# Improving a minibinder against RecX, one trial at a time

The target is the regulatory protein RecX, possibly only one domain of it. RecX is best known for modulating the recombinase RecA. The binder is a 94-residue helical minibinder.

Target sequence: MKPRLSLKGRGLQILAQREHSRSELRRKLMVHARKPAGEGEAPVDEDTAAEQVDTVLDWLQANRYLSEERFVESRIHVRAARYGNLRIKQELAQHGVALSAEVADQLKGSEAARAREVWARKFGEPPQDAAERARQMRFLAARGFSGEAIRRALQGAADEDT

Starting binder sequence: MSERARAIKNEELRVTLADALADLRKAIEASGGDKELSAEVDKIEEMAKTATLDTAEDILKAVESIIDSRKLSKSVAKKLYSMRDYLKDVIASA

Folding the sequences together gives this model.
Amino acid sequence: MKPRLSLKGRGLQILAQREHSRSELRRKLMVHARKPAGEGEAPVDEDTAAEQVDTVLDWLQANRYLSEERFVESRIHVRAARYGNLRIKQELAQHGVALSAEVADQLKGSEAARAREVWARKFGEPPQDAAERARQMRFLAARGFSGEAIRRALQGAADEDT
Amino acid sequence: MSERARAIKNEELRVTLADALADLRKAIEASGGDKELSAEVDKIEEMAKTATLDTAEDILKAVESIIDSRKLSKSVAKKLYSMRDYLKDVIASA
Repeated sequence: MKPRLSLKGRGLQILAQREHSRSELRRKLMVHARKPAGEGEAPVDEDTAAEQVDTVLDWLQANRYLSEERFVESRIHVRAARYGNLRIKQELAQHGVALSAEVADQLKGSEAARAREVWARKFGEPPQDAAERARQMRFLAARGFSGEAIRRALQGAADEDT
Repeated sequence: MSERARAIKNEELRVTLADALADLRKAIEASGGDKELSAEVDKIEEMAKTATLDTAEDILKAVESIIDSRKLSKSVAKKLYSMRDYLKDVIASA
């Protein structure tokens, strides 16, 4: 017999778990808004639900509970140890979010070192022939590392082996 | 629990209690506007404005005191039971 959370309450509950983009939280709040407020009640119509959700999102953003900047920082923190910049940018673009020039420069500057760390964890040995080199490069490319970052990561491995 | 997560949960608690108290006041007015009950709800409302996970148990005790000590209309009782059950869930999850 607990009260059903309001849209604000639900939004705060969701954000307490982790950072969200506005678009991601909007989708979750729309699901909540479409549910009947009580047993036997009709659902709120789509336009009314959207208006209420957008009002709550504005409130959450104005009070800094919702932040695009923190979402970007959190996503990069989670992804950068395992993925290249192409994958990170693709994920953010799905949220309608782009990197600032400063953050993009930081990620570009670190990509080769990150690729080398992923390479070291997965392989740890320089490729012994061209077929193995191509396999290693394809693995790193699948994780979204740029060709330049991959070449630099593998070049460092060869230099250490000599 | 992170400091950010705790702060957001404190705000969730305050928002949810404010909404529940507004509904409770509507039920009290619809049931004849009991002035003594309204005054007790005022005290809970003041506690709710600054509610945190640390003070949730005190608010629960105040809600339970009203439930145990008064004859309540069905609609008013239902609102108080909802608030009690919410607070118990918050405390259990803390």

The starting design was modelled with its first helix doing most of the work. The binder's Ile8 sat against Leu12, Leu15, Ala16 and Tyr65 of the target, with Glu11, Glu12 and Val15 further along the same face. Arg4 formed a salt bridge with target Glu19 and hydrogen-bonded to the backbone of Leu15 and Tyr65. The binder's fourth helix added a smaller contact with the target's first residues, Met1 to Pro3, including a salt bridge from Asp89 to Lys2.

Both the structures and the binding outcomes here are computed, not measured, so whether any of these designs really binds is unknown. Each trial is compared with the parent sequence, meaning the best design so far.

## 1. R4Q/E12M

The paired substitution R4Q/E12M was predicted to be a loss for binding, so the starting design remained the parent sequence. Arg4 had held target Glu19 through a salt bridge and bonded to the backbone of Leu15 and Tyr65. Gln4 kept none of that and rested only against Arg70. Met12 still touched the target's Leu12 and Gln13 but lost Gly9. Glutamine has no charge to offer Glu19, which probably contributed, though the two changes were not separated.

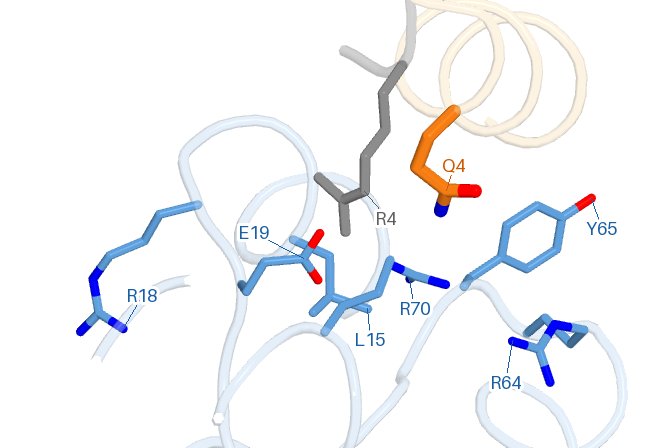
Close-up of R4Q, with target residues Leu15, Arg18, Glu19, Arg64, Tyr65 and Arg70. Here and below, any dashes link polar atoms that lie close in one sampled model; only those that persist from model to model count as bonds in the text.

## 2. K9R/Y81F

Note: the K9R/Y81F substitution was expected to strengthen the complex with the target, and both changes were carried forward. The contacts do not explain why. Lys9 had rested on target Ala16, while Arg9 made only marginal contact there. Tyr81 on the fourth helix had touched Met1, and Phe81 held no steady contact with the target. Arg4 even lost its hydrogen bond to the backbone of Leu15.

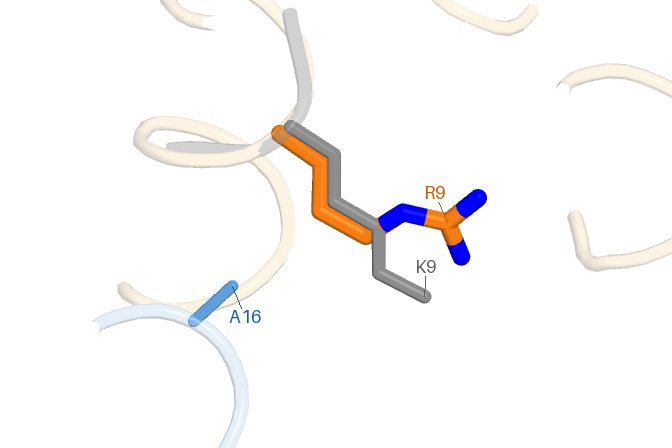
Close-up of K9R, with target residue Ala16.

## 3. I8V/K78M

The I8V/K78M substitution was likely a severe setback, and the parent sequence stayed as it was. Ile8 had been in the middle of the first helix's contact, against the target's Leu12, Leu15, Ala16 and Tyr65. Lys78, on the fourth helix, had only grazed Met1. With both changed, the model gave no dependable placement of the binder, so there were no new contacts to compare. Valine is only slightly smaller than isoleucine and just as nonpolar, so the size of the drop is unexplained.

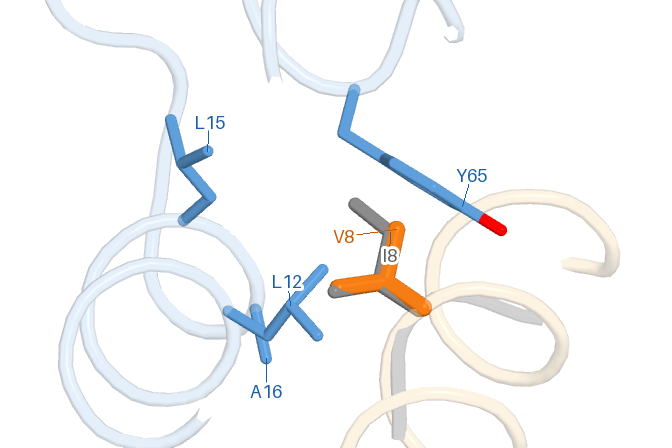
Close-up of I8V, with target residues Leu12, Leu15, Ala16 and Tyr65.

## 4. A5G/E11W

According to the prediction, the A5G/E11W variant bound the target far worse than the parent sequence, and neither change was kept. Glu11 had lain against the target's Leu12 and Tyr65, while Ala5 had made only slight contact with Ala16. The variant had no reliable predicted pose. Tryptophan is much bulkier and more rigid than glutamate, so it may not have fitted in this central spot, but the glycine could have contributed too.

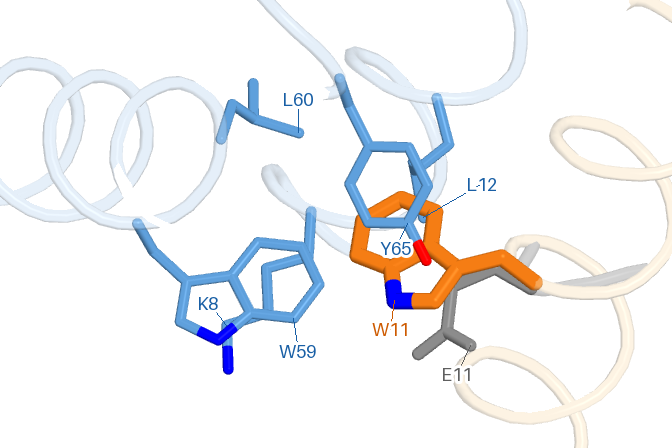
Close-up of E11W, laid onto the earlier design's pose, with target residues Lys8, Leu12, Trp59, Leu60 and Tyr65.

## 5. A5R/A7W

A5R/A7W in the binder: likely a better binder than the parent sequence, so both substitutions were carried forward. Ala5 had hardly met the target. Arg5 lay on Ala16 and hydrogen-bonded to the backbone of Ala16 and Gln17. Ala7 had made no steady contact, whereas Trp7 covered the target's Arg64 and Tyr65. Nearby, Arg4 regained its bond to the backbone of Leu15 and Glu11 reached Trp59, while Glu12 lost Gly9. The likely reason is simple reach: two small side chains became large ones at the edge of the interface.

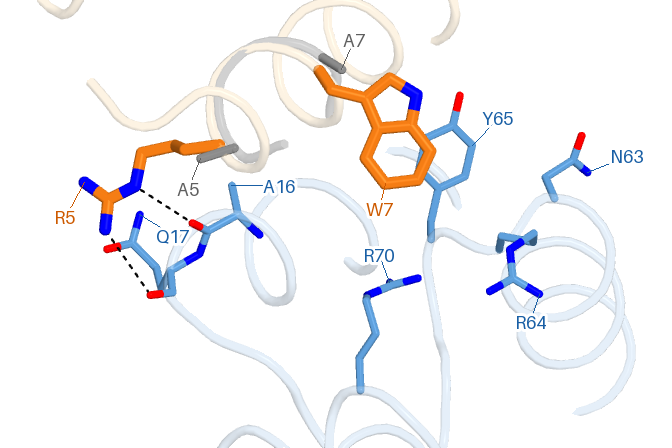
Close-up of A5R and A7W, with target residues Ala16, Gln17, Asn63, Arg64, Tyr65 and Arg70.

## 6. E11Y/E12Q

The E11Y/E12Q substitution was predicted to be a large loss for binding, and the parent sequence was retained. Glu11 had touched the target's Leu12, Trp59 and Tyr65, with a hydrogen bond to Tyr65, and Glu12 had rested on Leu12 and Gln13. The variant gave no trustworthy pose. Glutamine is close to glutamate in size, so the bulky, rigid tyrosine at position 11 is the more likely culprit, although the pair was only tested together.

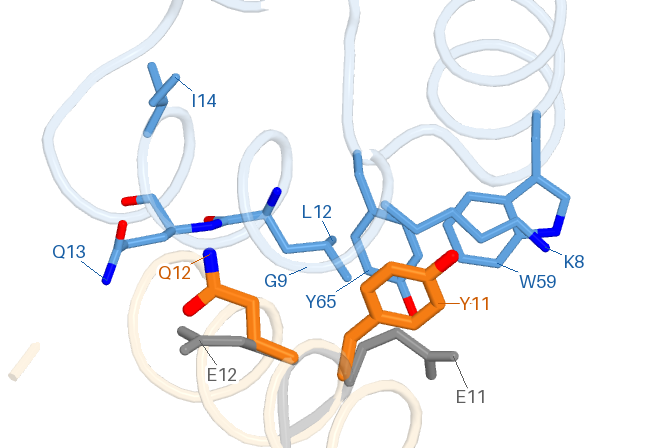
Close-up of E11Y and E12Q, laid onto the earlier design's pose, with target residues Lys8, Gly9, Leu12, Gln13, Ile14, Trp59 and Tyr65.

## 7. R9L/E12L

Note: the R9L/E12L substitution was expected to strengthen the complex with the target, and both leucines were carried forward. Arg9 had made marginal contact with Ala16, while Leu9 settled against it. Glu12 had touched the target's Leu12 and Gln13, and Leu12 of the binder kept both and added Gly9. In exchange, Arg5 lost its bond to the backbone of Gln17. A nonpolar side chain facing the target's own Leu12 is a plausible source of the gain, but the two leucines arrived together.

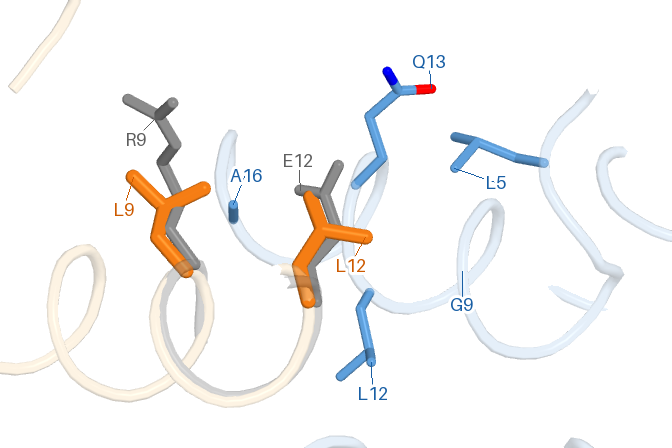
Close-up of R9L and E12L, with target residues Leu5, Gly9, Leu12, Gln13 and Ala16.

## 8. D19S/K78E

The D19S/K78E substitution was likely a wash, and the parent sequence was left unchanged. Asp19, towards the far end of the first helix, had hydrogen-bonded to the target's Ser6. Ser19 is shorter and made no steady contact. Lys78 had only brushed Met1, and Glu78 did not touch the target at all. The bond to Ser6 therefore seems to have counted for little in the prediction.

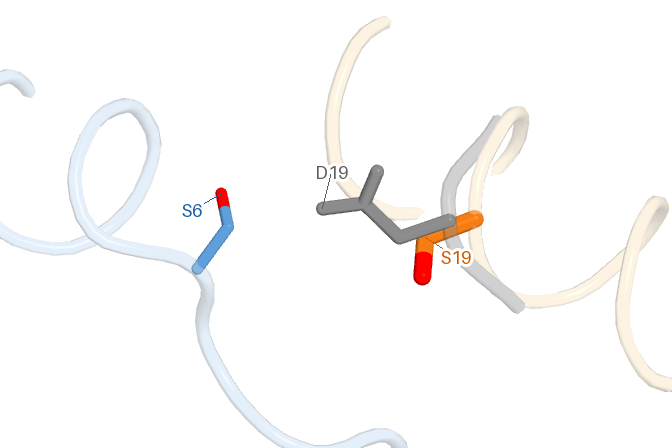
Close-up of D19S, with target residue Ser6.

## 9. R5L/E11P

According to the prediction, the R5L/E11P variant bound the target far worse than the parent sequence, so neither change was kept. Leu5 lost the hydrogen bond that Arg5 had made to the backbone of Ala16. Pro11 kept Tyr65 but gave up the target's Leu12 and Trp59, along with the hydrogen bond to Tyr65. A few new contacts with Pro3 and Ser6 did not make up for this. Proline disfavors the middle of a helix, which probably disturbed the surface that carries the interface.

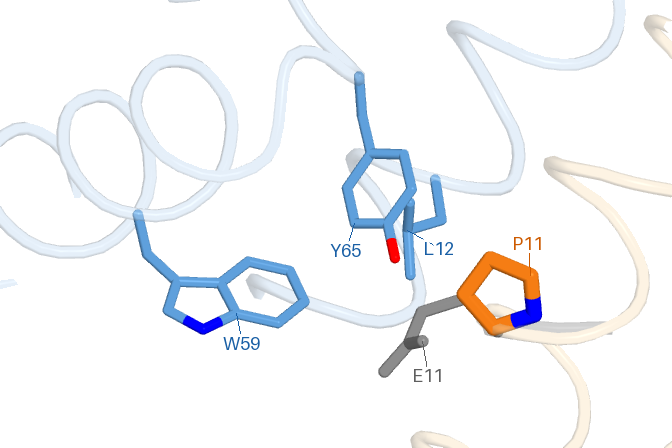
Close-up of E11P, with target residues Leu12, Trp59 and Tyr65.

## 10. K78Q/D89E

K78Q/D89E in the binder: likely on par with the parent sequence, which was not replaced. On the fourth helix, Asp89 had formed a salt bridge with the target's Lys2. Glu89 kept that bridge and also lay against the lysine. Gln78 lost the slight touch Lys78 had made with Met1. Aspartate and glutamate carry the same charge, which fits the lack of change.

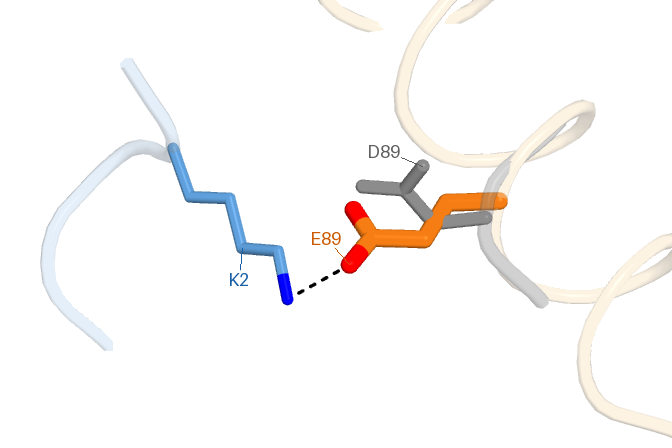
Close-up of D89E, with target residue Lys2.

## 11. R4E/D89A

The R4E/D89A substitution was predicted to be a loss for binding, and the parent sequence stood. Arg4 had made a salt bridge with the target's Glu19 and hydrogen bonds to the backbone of Leu15 and Arg18. Glu4 held no steady contact. Ala89 also gave up the salt bridge to Lys2. Reversing the charge opposite Glu19 would be expected to cause repulsion, though the loss at position 89 may have added to the result.

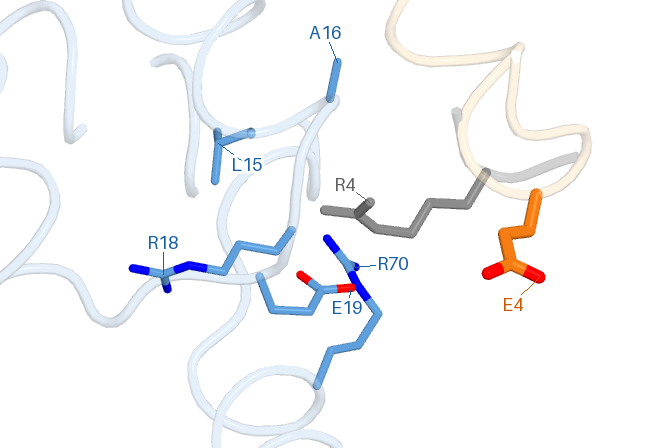
Close-up of R4E, with target residues Leu15, Ala16, Arg18, Glu19 and Arg70.

## 12. I8V/L9F

Note: the I8V/L9F substitution was expected to weaken the complex with the target, and it was not adopted. Val8 kept the target's Leu12, Leu15 and Ala16 but lost Tyr65, consistent with its smaller size. Leu9 had rested on Ala16, while Phe9, though larger and also nonpolar, made no steady contact. Arg4 lost its bond to the backbone of Arg18 as well. Which change mattered more cannot be told from this pair.

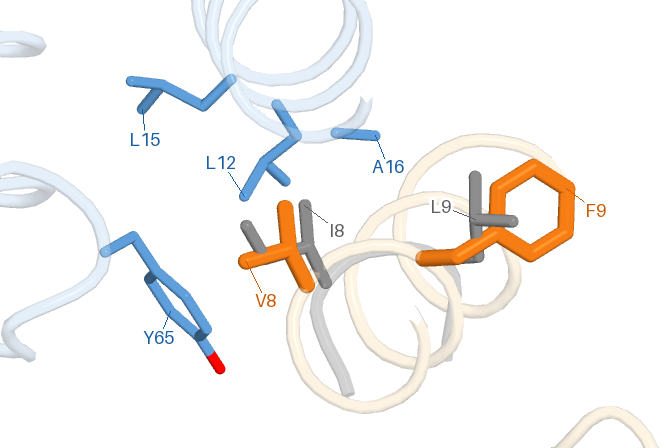
Close-up of I8V and L9F, with target residues Leu12, Leu15, Ala16 and Tyr65.

## 13. L9A/E11M

The L9A/E11M substitution was likely a setback, and the parent sequence was kept. Ala9 no longer reached the target's Ala16. Met11 still covered Leu12, Trp59 and Tyr65 but lost the hydrogen bond that Glu11 had made to Tyr65. Methionine is a poor hydrogen-bonding partner, so that missing bond may be part of the cost, alongside the shortened side chain at position 9.

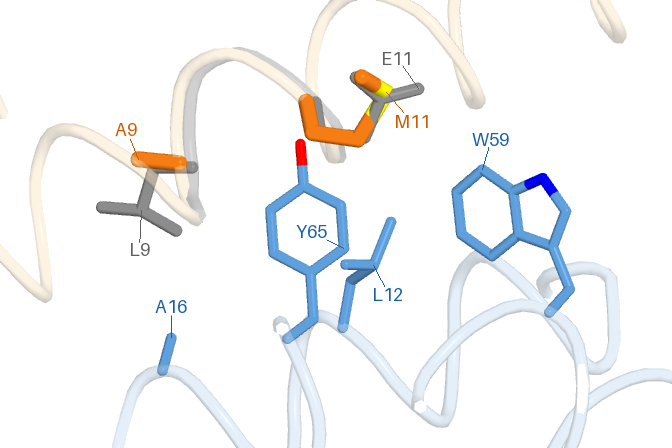
Close-up of L9A and E11M, with target residues Leu12, Ala16, Trp59 and Tyr65.

## 14. W7A/L9R

According to the prediction, the W7A/L9R variant bound the target worse than the parent sequence, and neither change was kept. Trp7 had covered the target's Arg64 and Tyr65, and Ala7 was too small to hold either. Arg9 made only faint contact with Ala16, where Leu9 had sat firmly. Arg4 shifted too, touching Arg70 but losing its bonds to the backbone of Leu15 and Arg18. The lost aromatic surface at position 7 is a reasonable suspect, not an isolated cause.

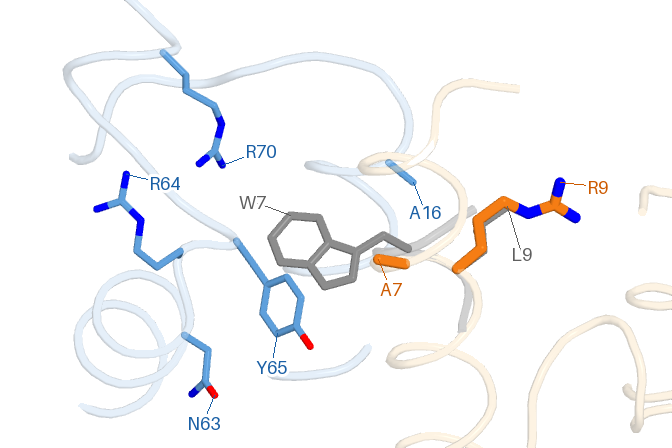
Close-up of W7A and L9R, with target residues Ala16, Asn63, Arg64, Tyr65 and Arg70.

## 15. W7R/I8V

W7R/I8V in the binder: likely on par with the parent sequence, so nothing was carried forward. Arg7 gave up Arg64 but stayed on Tyr65 and gained a hydrogen bond to the backbone of the target's Asn63. Val8 kept Leu12, Leu15 and Ala16 and lost Tyr65. The new hydrogen bond may have compensated for the lost aromatic contact.

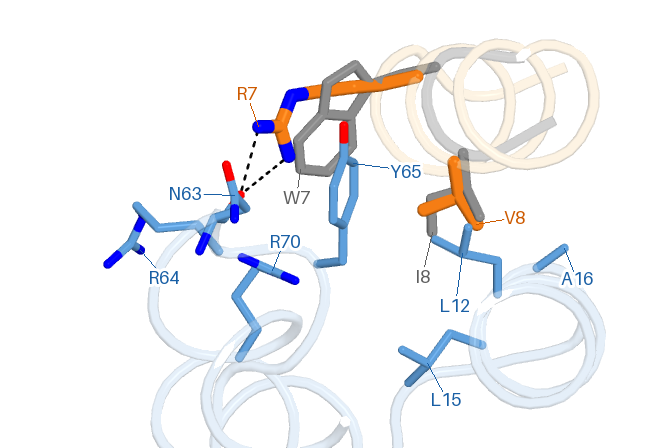
Close-up of W7R and I8V, with target residues Leu12, Leu15, Ala16, Asn63, Arg64, Tyr65 and Arg70.

## 16. R5L/E11I

The R5L/E11I substitution was predicted to be a large loss for binding, and the parent sequence remained. Arg5 had bonded to the backbone of Ala16, and Glu11 had bonded to Tyr65 while touching Leu12 and Trp59. The variant had no dependable pose. Neither leucine nor isoleucine can form side-chain hydrogen bonds, so losing both bonds at once is a likely factor.

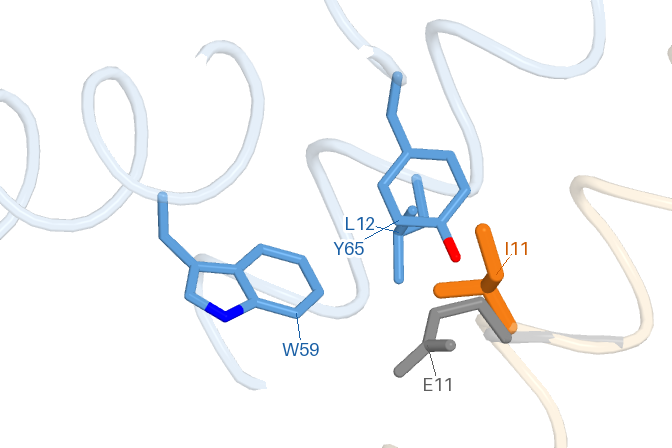
Close-up of E11I, laid onto the earlier design's pose, with target residues Leu12, Trp59 and Tyr65.

## 17. L9E/E11R

Note: the L9E/E11R substitution was expected to leave the complex with the target unchanged, and it did not replace the parent sequence. Arg11 kept everything Glu11 had: the target's Leu12, Trp59 and Tyr65, and the hydrogen bond to Tyr65. Glu9 only skimmed Ala16, and Arg5 lost its bond to the backbone of Ala16. Arginine is long, flexible and able to hydrogen-bond, which probably explains why it could stand in for glutamate.

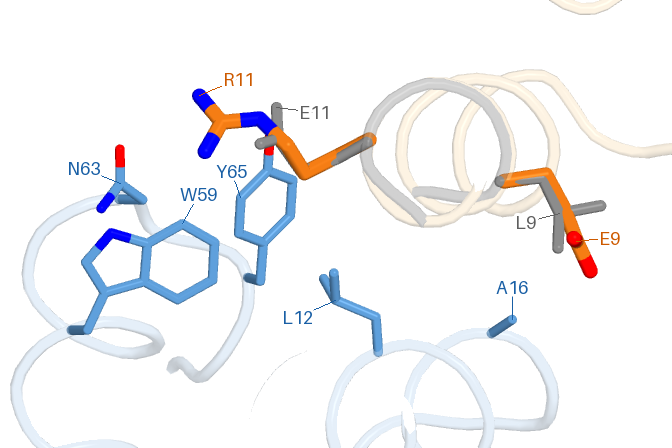
Close-up of L9E and E11R, with target residues Leu12, Ala16, Trp59, Asn63 and Tyr65.

## The final design

The best design overall was the one that came out of trial 7. It combines A5R, A7W, K9L, E12L and Y81F, and is predicted to bind far better than the starting design.

Final binder sequence: MSERRRWILNELLRVTLADALADLRKAIEASGGDKELSAEVDKIEEMAKTATLDTAEDILKAVESIIDSRKLSKSVAKKLFSMRDYLKDVIASA

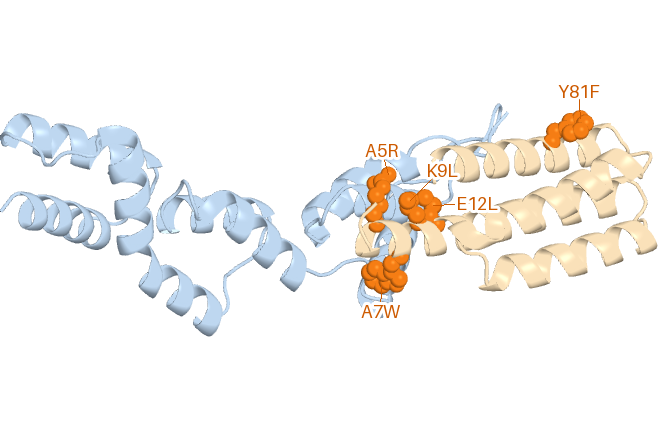
The whole final complex, with the target in pale blue, the binder in pale orange, and the side chains that differ from the start as orange spheres.

## What this target wants from a binder

The predictions favor a first helix that carries the interface, lying against the target's Leu12, Leu15, Ala16 and Tyr65.

Position 11 gives the clearest lesson. It favors a flexible, polar side chain that can touch Leu12 and Trp59 while hydrogen-bonding to Tyr65. Glutamate did this, and arginine matched it. Tryptophan, tyrosine, proline and isoleucine all appeared in large predicted losses and methionine in a plain one, though always with a second change.

Position 4 favors arginine, facing Glu19. Both replacements, one neutral and one acidic, came in losing pairs. Position 5 also seems to favor arginine, but leucine there was tried only alongside disruptive changes at position 11. Position 7 favors a side chain long enough to reach Tyr65: tryptophan and arginine both served, while alanine fell in a losing pair.

Position 12 looks best as leucine, against the target's own Leu12. Position 8 needs a nonpolar side chain. Isoleucine reaches Tyr65, but valine can be tolerated, as trial 15 showed. Position 9 is less settled: leucine touches Ala16 best, yet glutamate came out level.

The fourth helix matters less. An acid at position 89 suits Lys2, position 78 accepted glutamine or glutamate, and the bond from Asp19 to Ser6 looked dispensable. Above all, the predictions advise against rigid bulk or proline at position 11, and against losing the positive charge at position 4.